# Antibody Fv variants against a bacterial DinB-like protein

The binder, an antibody Fv, covers a mostly helical surface of a bacterial DinB-like domain-containing protein, together with neighboring loop and strand segments. Acidic side chains and arginines lie there among small nonpolar residues and an exposed tryptophan. All structures and binding effects described here are computed, not measured.

Target sequence: MPSRSPLSIDEVVALLSGMPGWLEALSAGLPAVRTHPRMADSWSANDILAHLRSCSDVWGEAIARILAEDEPVIRAINPRSWIRRTNYGELQFAQSLEAYCRQREDLLVVLRALATDDWRRAATITGAGAPLTRTVHTYAEKLAVHERTHRAQLQRAMTVGE

Starting Fv: VH: EVQLVESGGGLVQPGGSLRLSCATSGFTFSKFWLSWVRQAPGKGLVWIGEVNPDGSTTNYTPSLKDQFTISRDNAKNTLYLQMNSLRAEDTAVYYCTRILIGLVGGITYALLYWGQGTLVTVSS VL: DIQMTQSPSSLSASVGDRVTITCRASQDIGYSLNWYQQKPGKAPKLLIYYTFFDGSGVPSRFSGSGSGTDFTFTISSLQPEDIATYYCQQGYSLPWTFGQGTKLEIK

A model of the two together, with the target as the first chain:
Amino acid sequence: MPSRSPLSIDEVVALLSGMPGWLEALSAGLPAVRTHPRMADSWSANDILAHLRSCSDVWGEAIARILAEDEPVIRAINPRSWIRRTNYGELQFAQSLEAYCRQREDLLVVLRALATDDWRRAATITGAGAPLTRTVHTYAEKLAVHERTHRAQLQRAMTVGE
Amino acid sequence: EVQLVESGGGLVQPGGSLRLSCATSGFTFSKFWLSWVRQAPGKGLVWIGEVNPDGSTTNYTPSLKDQFTISRDNAKNTLYLQMNSLRAEDTAVYYCTRILIGLVGGITYALLYWGQGTLVTVSS
Amino acid sequence: DIQMTQSPSSLSASVGDRVTITCRASQDIGYSLNWYQQKPGKAPKLLIYYTFFDGSGVPSRFSGSGSGTDFTFTISSLQPEDIATYYCQQGYSLPWTFGQGTKLEIK
Repeated sequence: MPSRSPLSIDEVVALLSGMPGWLEALSAGLPAVRTHPRMADSWSANDILAHLRSCSDVWGEAIARILAEDEPVIRAINPRSWIRRTNYGELQFAQSLEAYCRQREDLLVVLRALATDDWRRAATITGAGAPLTRTVHTYAEKLAVHERTHRAQLQRAMTVGE
Repeated sequence: EVQLVESGGGLVQPGGSLRLSCATSGFTFSKFWLSWVRQAPGKGLVWIGEVNPDGSTTNYTPSLKDQFTISRDNAKNTLYLQMNSLRAEDTAVYYCTRILIGLVGGITYALLYWGQGTLVTVSS
Repeated sequence: DIQMTQSPSSLSASVGDRVTITCRASQDIGYSLNWYQQKPGKAPKLLIYYTFFDGSGVPSRFSGSGSGTDFTFTISSLQPEDIATYYCQQGYSLPWTFGQGTKLEIK
């Protein structure tokens, strides 16, 4: 039973497809120093982008699994734990942005090819409390909404004088 | 339930030819990349090649390219391996596999589903 | 072609032991490293892909780590059903290549 009004497929795809251009526009013309790796106690713009990449990895891969398997059981991976297993936070912002955009395009190619019924395919998610059900739709929406919530944080991190 | 069932193996003389089949069910065949892998008795795994969903693109291990041809018939949900000019070193169990193309980081290929294999013995 | 070298070629361990198998690639492959389990008389089964991700239904005692050229597969507490040969495989560039395998036996 849904407890909220979910976003439509078109709305989810629109949010996901708009994020690369938004990030490119936000980063244009900024001095390179503000895009360097984070200071010790706060997230830099580079740290936030590394986090967005890790969410795309974990939640995008869940989508790939649901499409490749019938009702898979997937052990949850926390994107913050995932990022620590990678070198994403150590890369330059421009390298991270290029990788983010390429990965997003790969995801969009998959999503745009789906029939409506494919969006309803489901997995059982374990390893983070009681088992729960997620679908292609709920994972794609989760990714889209989560990225939207980070926009203000990115703007602050990239503002002159930060 | 995803199933991949290889057939067509058997005894063949050196220089001979053989065509293997992989009958599939439980998934939309035309949506997935498929692959052949072989394993000589007591030895490791060797990737032979792959074919894309519509059959237009094939890739092979270069040393096997002239000897093997991979094809698919999407109307029959069947993958094929044509083997020519067979030699004793081609004796192996031949597996068909269905590829997972992951969305993590970059493109990652993994061999997600495997058939049980069919034995090809090349001996004089 | 990218060459994959596993170590050791075989090992014996007791139920409950921590088991570690390594895989080295002949060039940097990032994280594009998969692990397969092949039980005697059976087809291989995907356990771990992209270094870290579990295949479906894979017990939590199996894990992977590493990057670049050096990778590790770990069984945290060996079980009797883990008797198998384990293979690494790179998914970075064609042709896809496998390590030579590591045969695991129970003492």

Binder residues carry HC (heavy chain) or LC (light chain), and unprefixed residues belong to the target. Numbering is sequential along each chain. Each variant is compared with the parent sequence, the best design up to that point.

## HC K31->D, L103->Q and G105->D

With these mutations introduced, predicted affinity falls sharply, and no reliable pose emerges. In the parent sequence, HC K31 pairs with D118, HC L103 rests on G60, A64 and V110, and the HC G105 backbone hydrogen-bonds to D57. Both new aspartates may meet like charges, while glutamine is less suited to nonpolar packing.

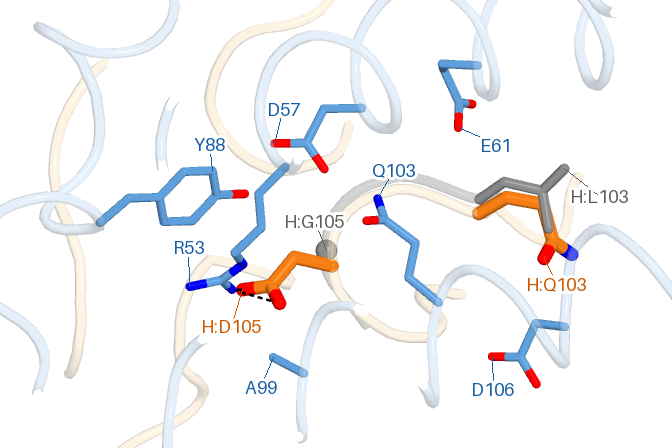
HC L103->Q and G105->D near D57, E61 and Q103, with old side chains gray, new ones orange and target residues blue. The close-ups each come from a single predicted structure, whose polar contacts are dashed; the description keeps to bonds found in a majority of the models.

## HC L112->I with LC F52->Y and F53->V

Relative to the parent sequence, these mutations make a much poorer predicted binder, without a dependable pose. Beforehand, HC L112 touches E69, LC F52 lies against W82 and R85, and LC F53 against E61, I77 and W82. Valine may be too small to replace that last ring, although its effect is not isolated.

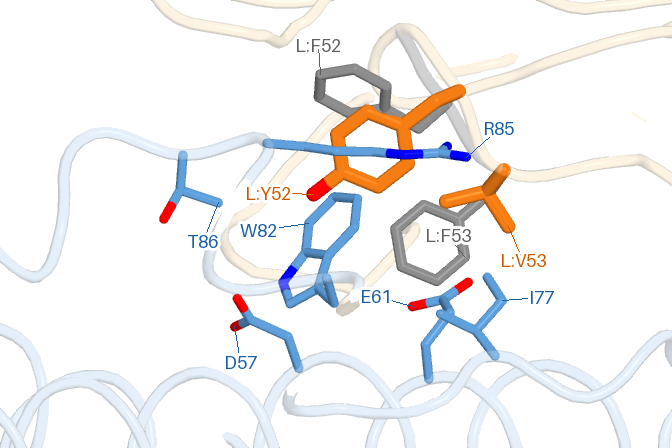
LC F52->Y and F53->V overlaid on the parent pose, near I77, W82 and R85.

## HC L100->Y

With HC L100->Y in place, the Fv is predicted to bind better. This CDR-H3 leucine only grazes E61, A64, R65 and A68, whereas tyrosine packs against them and hydrogen-bonds to E61. A broad ring with a polar tip appears to suit this partly charged helix face, outweighing a lost hydrogen bond from LC Y31 to the N87 backbone. The mutation is carried forward.

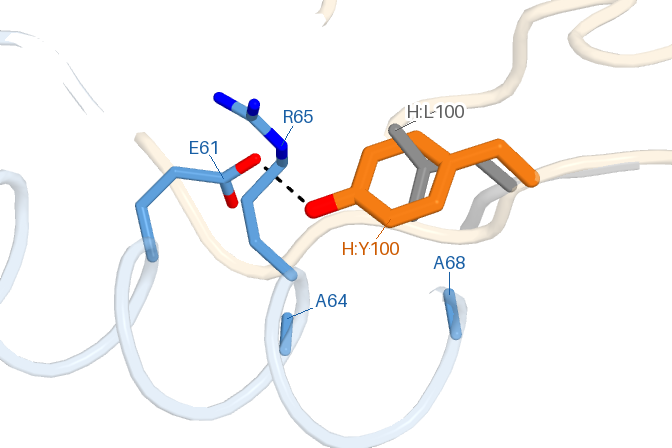
HC L100->Y beside E61, A64, R65 and A68.

## HC G102->K and V104->I with LC D54->E

As a result of these mutations, predicted affinity is gained. HC K102 packs on E61, which glycine hardly reaches. HC I104 leaves the valine's site at D57, E61 and W82 for D106, L107 and V110, a more aliphatic setting. LC E54 preserves the R75 salt bridge and the backbone hydrogen bond to R65. HC Y100 loses some packing, but the CDR-H3 rearrangement plausibly compensates. All three mutations enter the parent sequence.

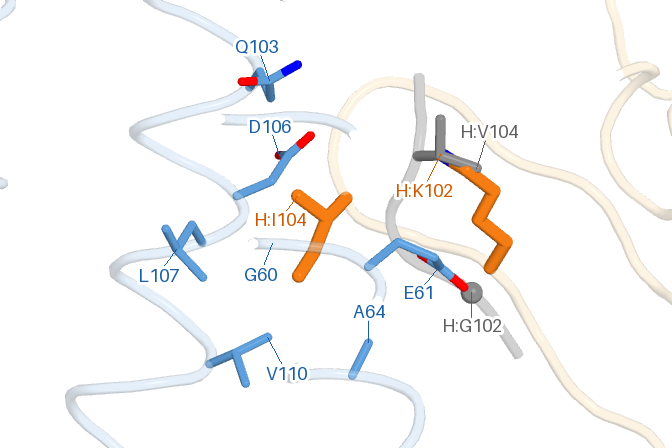
HC V104->I and G102->K near E61, D106, L107 and V110, with the previous binder overlaid on the new pose.

## HC Y100->I

For HC Y100->I, the model expects binding to fall steeply and finds no convincing pose. Isoleucine cannot reproduce the tyrosine's hydrogen bond to E61, and its branched shape may fit poorly against A68. Tyrosine stays.

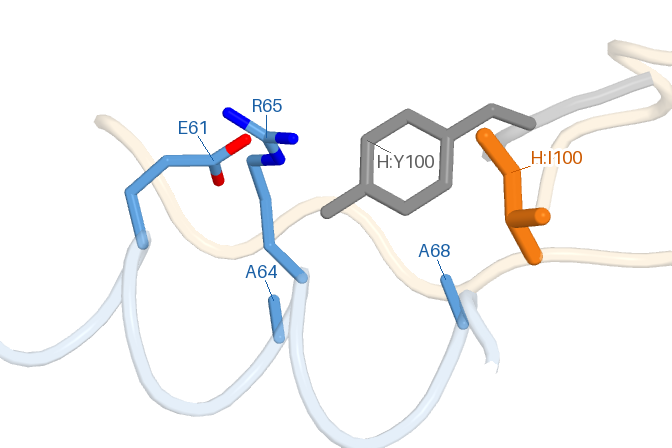
HC Y100->I near E61 and A68.

## HC Y100->F and K102->S with LC Y49->R

Compared with the parent sequence, these mutations produce looser predicted binding. HC F100 packs along the helix but lacks the hydroxyl that bonds to E61. That glutamate instead accepts a hydrogen bond from HC S102 and a salt bridge from LC R49, which gives up the tyrosine's packing on R65. The pose shifts and HC I104 leaves D106, L107 and V110, losses the new polar contacts apparently do not offset.

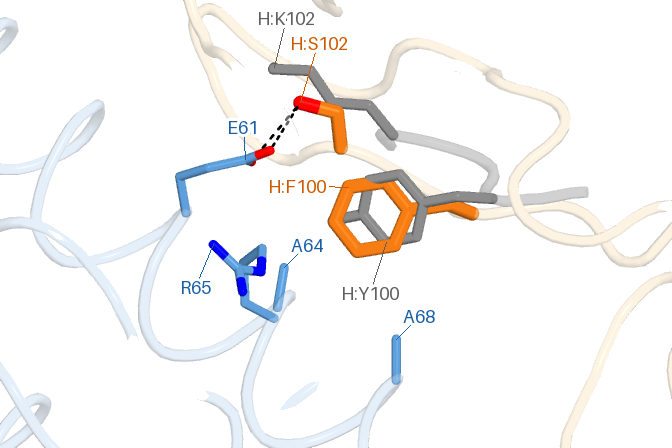
HC Y100->F and K102->S beside E61, A64, R65 and A68.

## HC Y100->H, K102->G and G105->S

With these mutations introduced, predicted affinity holds about steady. HC H100 retains a hydrogen bond to E61, while HC G102 gives up the lysine's packing. HC S105 trades a backbone bond to D106 for hydrogen bonds to R53, D57 and Y88, perhaps balancing the departure of HC I104 from its site. The parent sequence is unchanged.

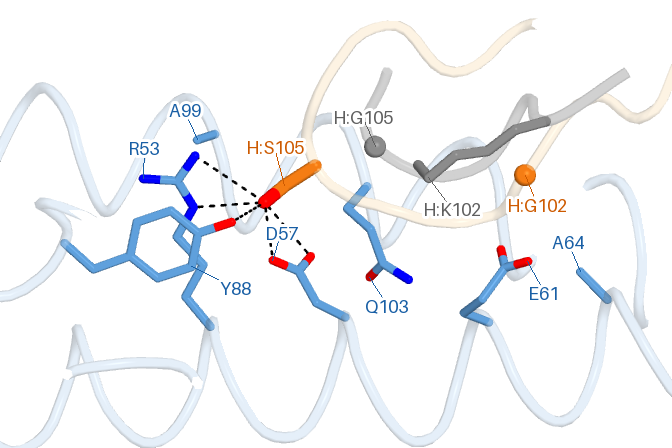
HC G105->S and K102->G near R53, D57, E61 and Y88.

## HC L112->R with LC F52->I and S56->W

Relative to the parent sequence, these mutations make a poorer predicted binder. HC R112 turns packing on E69 into a salt bridge. However, LC I52 keeps W82 while losing R85 and T86, and LC W56 exchanges a hydrogen bond to the V73 backbone for packing on R65 and E69. The CDR-L2 losses may outweigh the new charge pair.

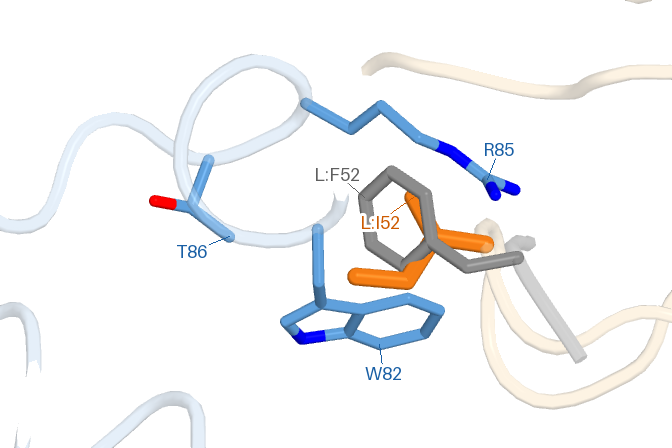
LC F52->I beside W82, R85 and T86.

## HC F32->I, L103->F and G106->R

With these mutations in place, the Fv is predicted to bind far worse, and its pose is unresolved. In the parent sequence, HC F32 only brushes A68, HC L103 brushes D106, and HC G106 makes no lasting contact. The contacts do not explain the loss, though added bulk could distort CDR-H3.

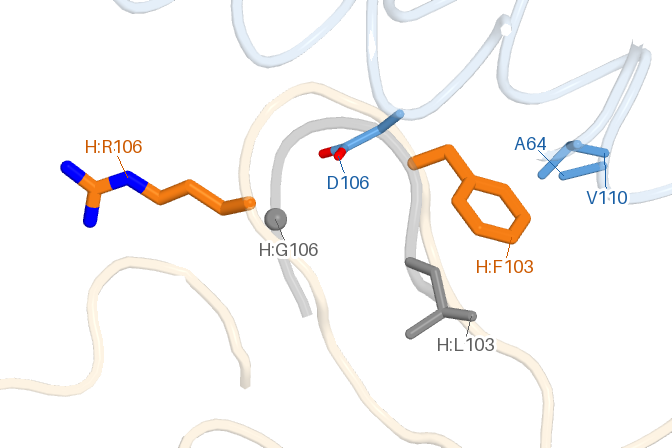
HC L103->F and G106->R near A64, D106 and V110.

## HC Y100->H, I104->V and G105->S

As a result of these mutations, much predicted affinity is lost, and no trustworthy pose remains. They alter the residues that engage E61, A68 and the D106, L107 and V110 patch. HC H100 and HC S105 are tolerated earlier alongside HC G102 and HC I104, and HC V104 occurs in the starting Fv, so the combination seems to be responsible.

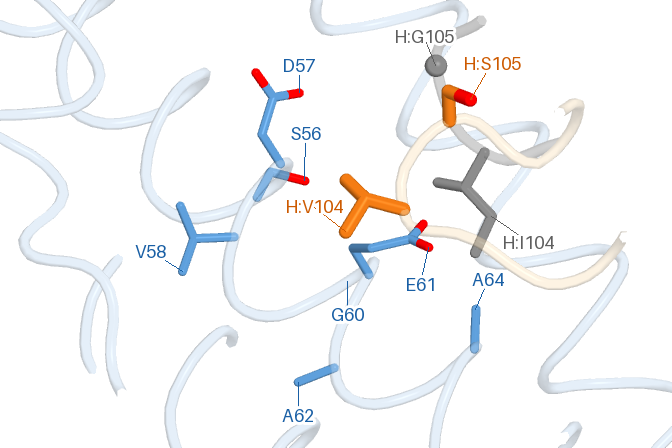
HC I104->V and G105->S overlaid on the parent pose, near D57, G60, E61 and A64.

## HC Y113->F

For HC Y113->F, the model expects binding to hold. Tyrosine sits at the margin of E69, and phenylalanine packs against it, suggesting that the hydroxyl matters little. The mutation is not adopted.

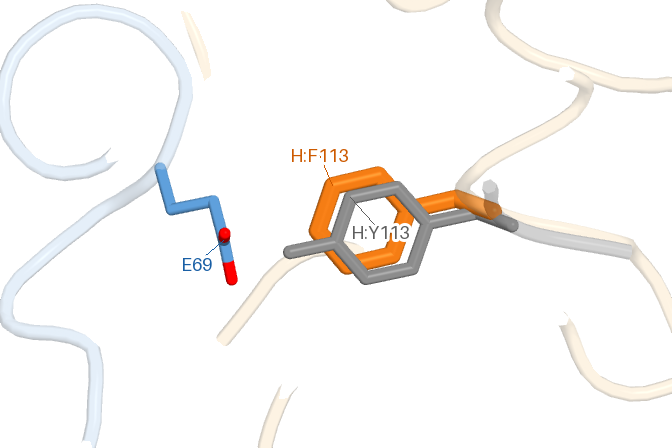
HC Y113->F beside E69.

## HC L112->Q with LC F52->S and S56->G

Compared with the parent sequence, these mutations produce much looser predicted binding. HC Q112 hydrogen-bonds to E69, and LC S52 still touches W82 and R85, adding a backbone bond to R85, but offers far less surface than a ring. LC G56 loses the bond to V73. Hydrogen bonds from HC R98 to A68 and LC E54 to R65 also disappear, suggesting wider loosening.

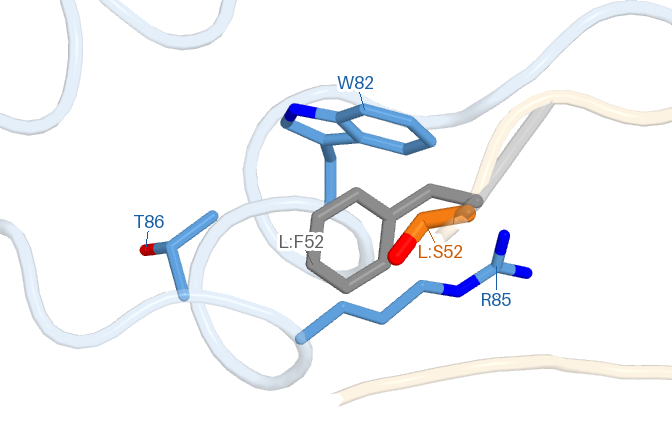
LC F52->S beside W82, R85 and T86.

## HC R98->E and L112->Q with LC F52->S

With these mutations introduced, predicted affinity drops sharply. HC E98 cannot donate the arginine's hydrogen bond to the A68 backbone and may be repelled by E69. HC Q112 now scarcely reaches E69, and LC S52 only skims W82 and R85. A new salt bridge from HC K102 to E61 does not rescue the variant.

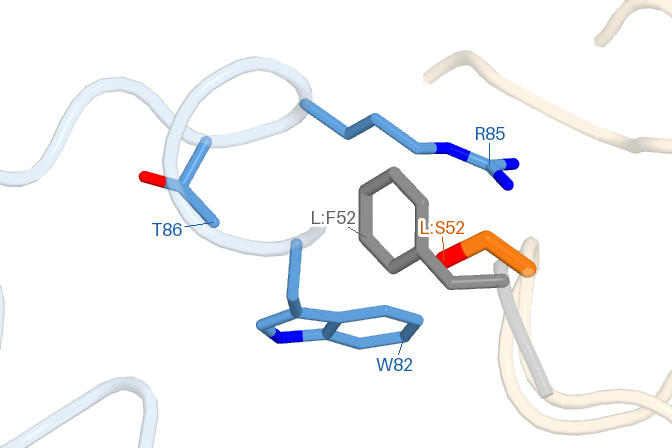
LC F52->S near W82, R85 and T86.

## HC F29->T and I104->F with LC Y31->F

Relative to the parent sequence, these mutations make a better predicted binder. HC F104 gives up V110 but spans D57, G60, E61 and A64 as well as Q103, D106 and L107. The small G60 and A64 probably leave room for a ring between these helical segments. HC Y100 regains R65, LC Y49 hydrogen-bonds to it, and LC Y50 meets W82. HC position 29 stays off the target and LC position 31 remains peripheral, so HC F104 is the likeliest contributor, though it is not tested alone. All three are carried forward.

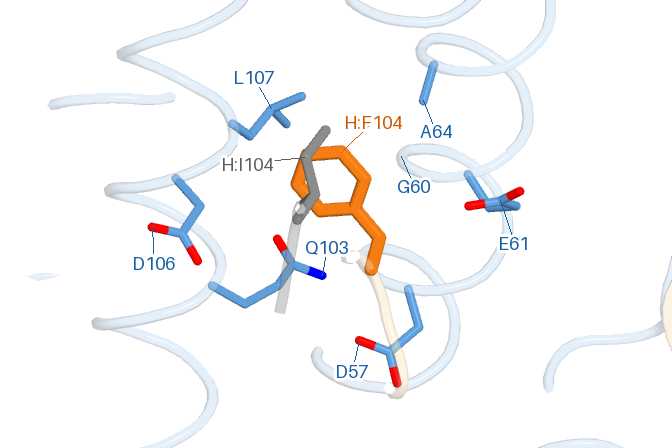
HC I104->F among D57, G60, E61, A64, Q103, D106 and L107.

## HC Y100->H, K102->G and F104->I

With these mutations in place, the Fv is predicted to bind worse. HC H100 keeps the E61 hydrogen bond but loses A68, and HC G102 barely reaches E61. HC I104 contacts D57, E61 and W82 without bridging to D106 and L107, and CDR-L2 releases P72 and V73. Smaller CDR-H3 side chains appear to seat the Fv less fully.

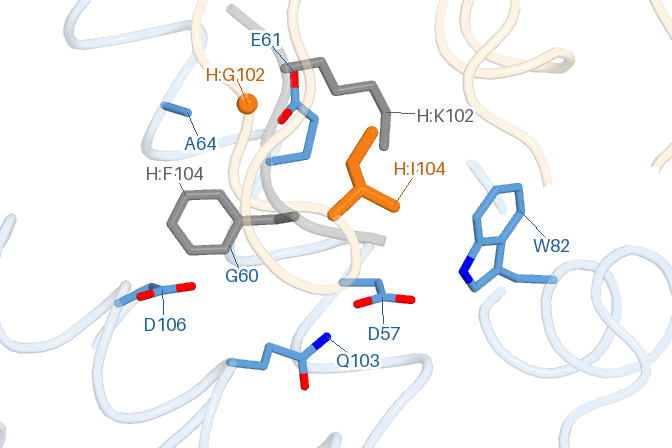
HC F104->I and K102->G near D57, E61, W82 and D106.

## The final design and the target's preferences

The best design carries HC F29->T, L100->Y, G102->K and V104->F with LC Y31->F and D54->E. It has a confidently modelled interface and is predicted to bind far better than the starting Fv.

Final Fv: VH: EVQLVESGGGLVQPGGSLRLSCATSGFTTSKFWLSWVRQAPGKGLVWIGEVNPDGSTTNYTPSLKDQFTISRDNAKNTLYLQMNSLRAEDTAVYYCTRIYIKLFGGITYALLYWGQGTLVTVSS VL: DIQMTQSPSSLSASVGDRVTITCRASQDIGFSLNWYQQKPGKAPKLLIYYTFFEGSGVPSRFSGSGSGTDFTFTISSLQPEDIATYYCQQGYSLPWTFGQGTKLEIK

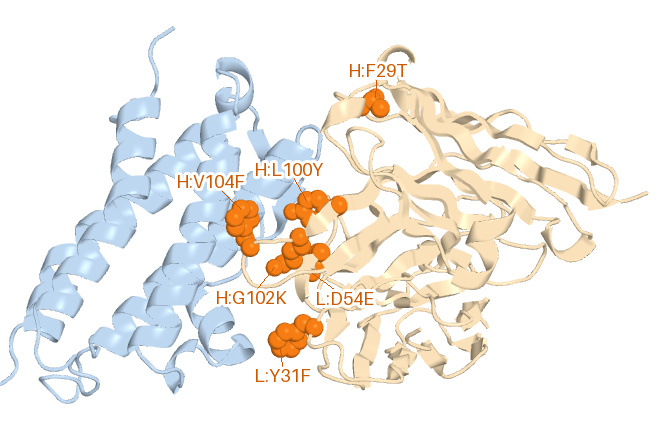
The final complex, with the target pale blue, the binder pale orange and mutated side chains as orange spheres.

The predictions favor rings in CDR-H3: tyrosine at HC 100 to cover the helix and hydrogen-bond to E61, and phenylalanine at HC 104 to bridge from G60 and A64 to L107. The favored design also places HC K102 and LC Y49 against E61, HC R98 at the A68 backbone and HC L112 on E69. In CDR-L2 it keeps aromatic LC F52 and LC F53 around W82, an acid at LC 54 for R75, and serine at LC 56 for the V73 backbone.

The predictions disfavor an aliphatic residue at HC 100. With less certainty, because these mutations come in groups, they also disfavor shrinking the CDR-L2 rings, adding acids near the target's carboxylates, enlarging HC 103 and HC 106, and trading broad packing for new salt bridges.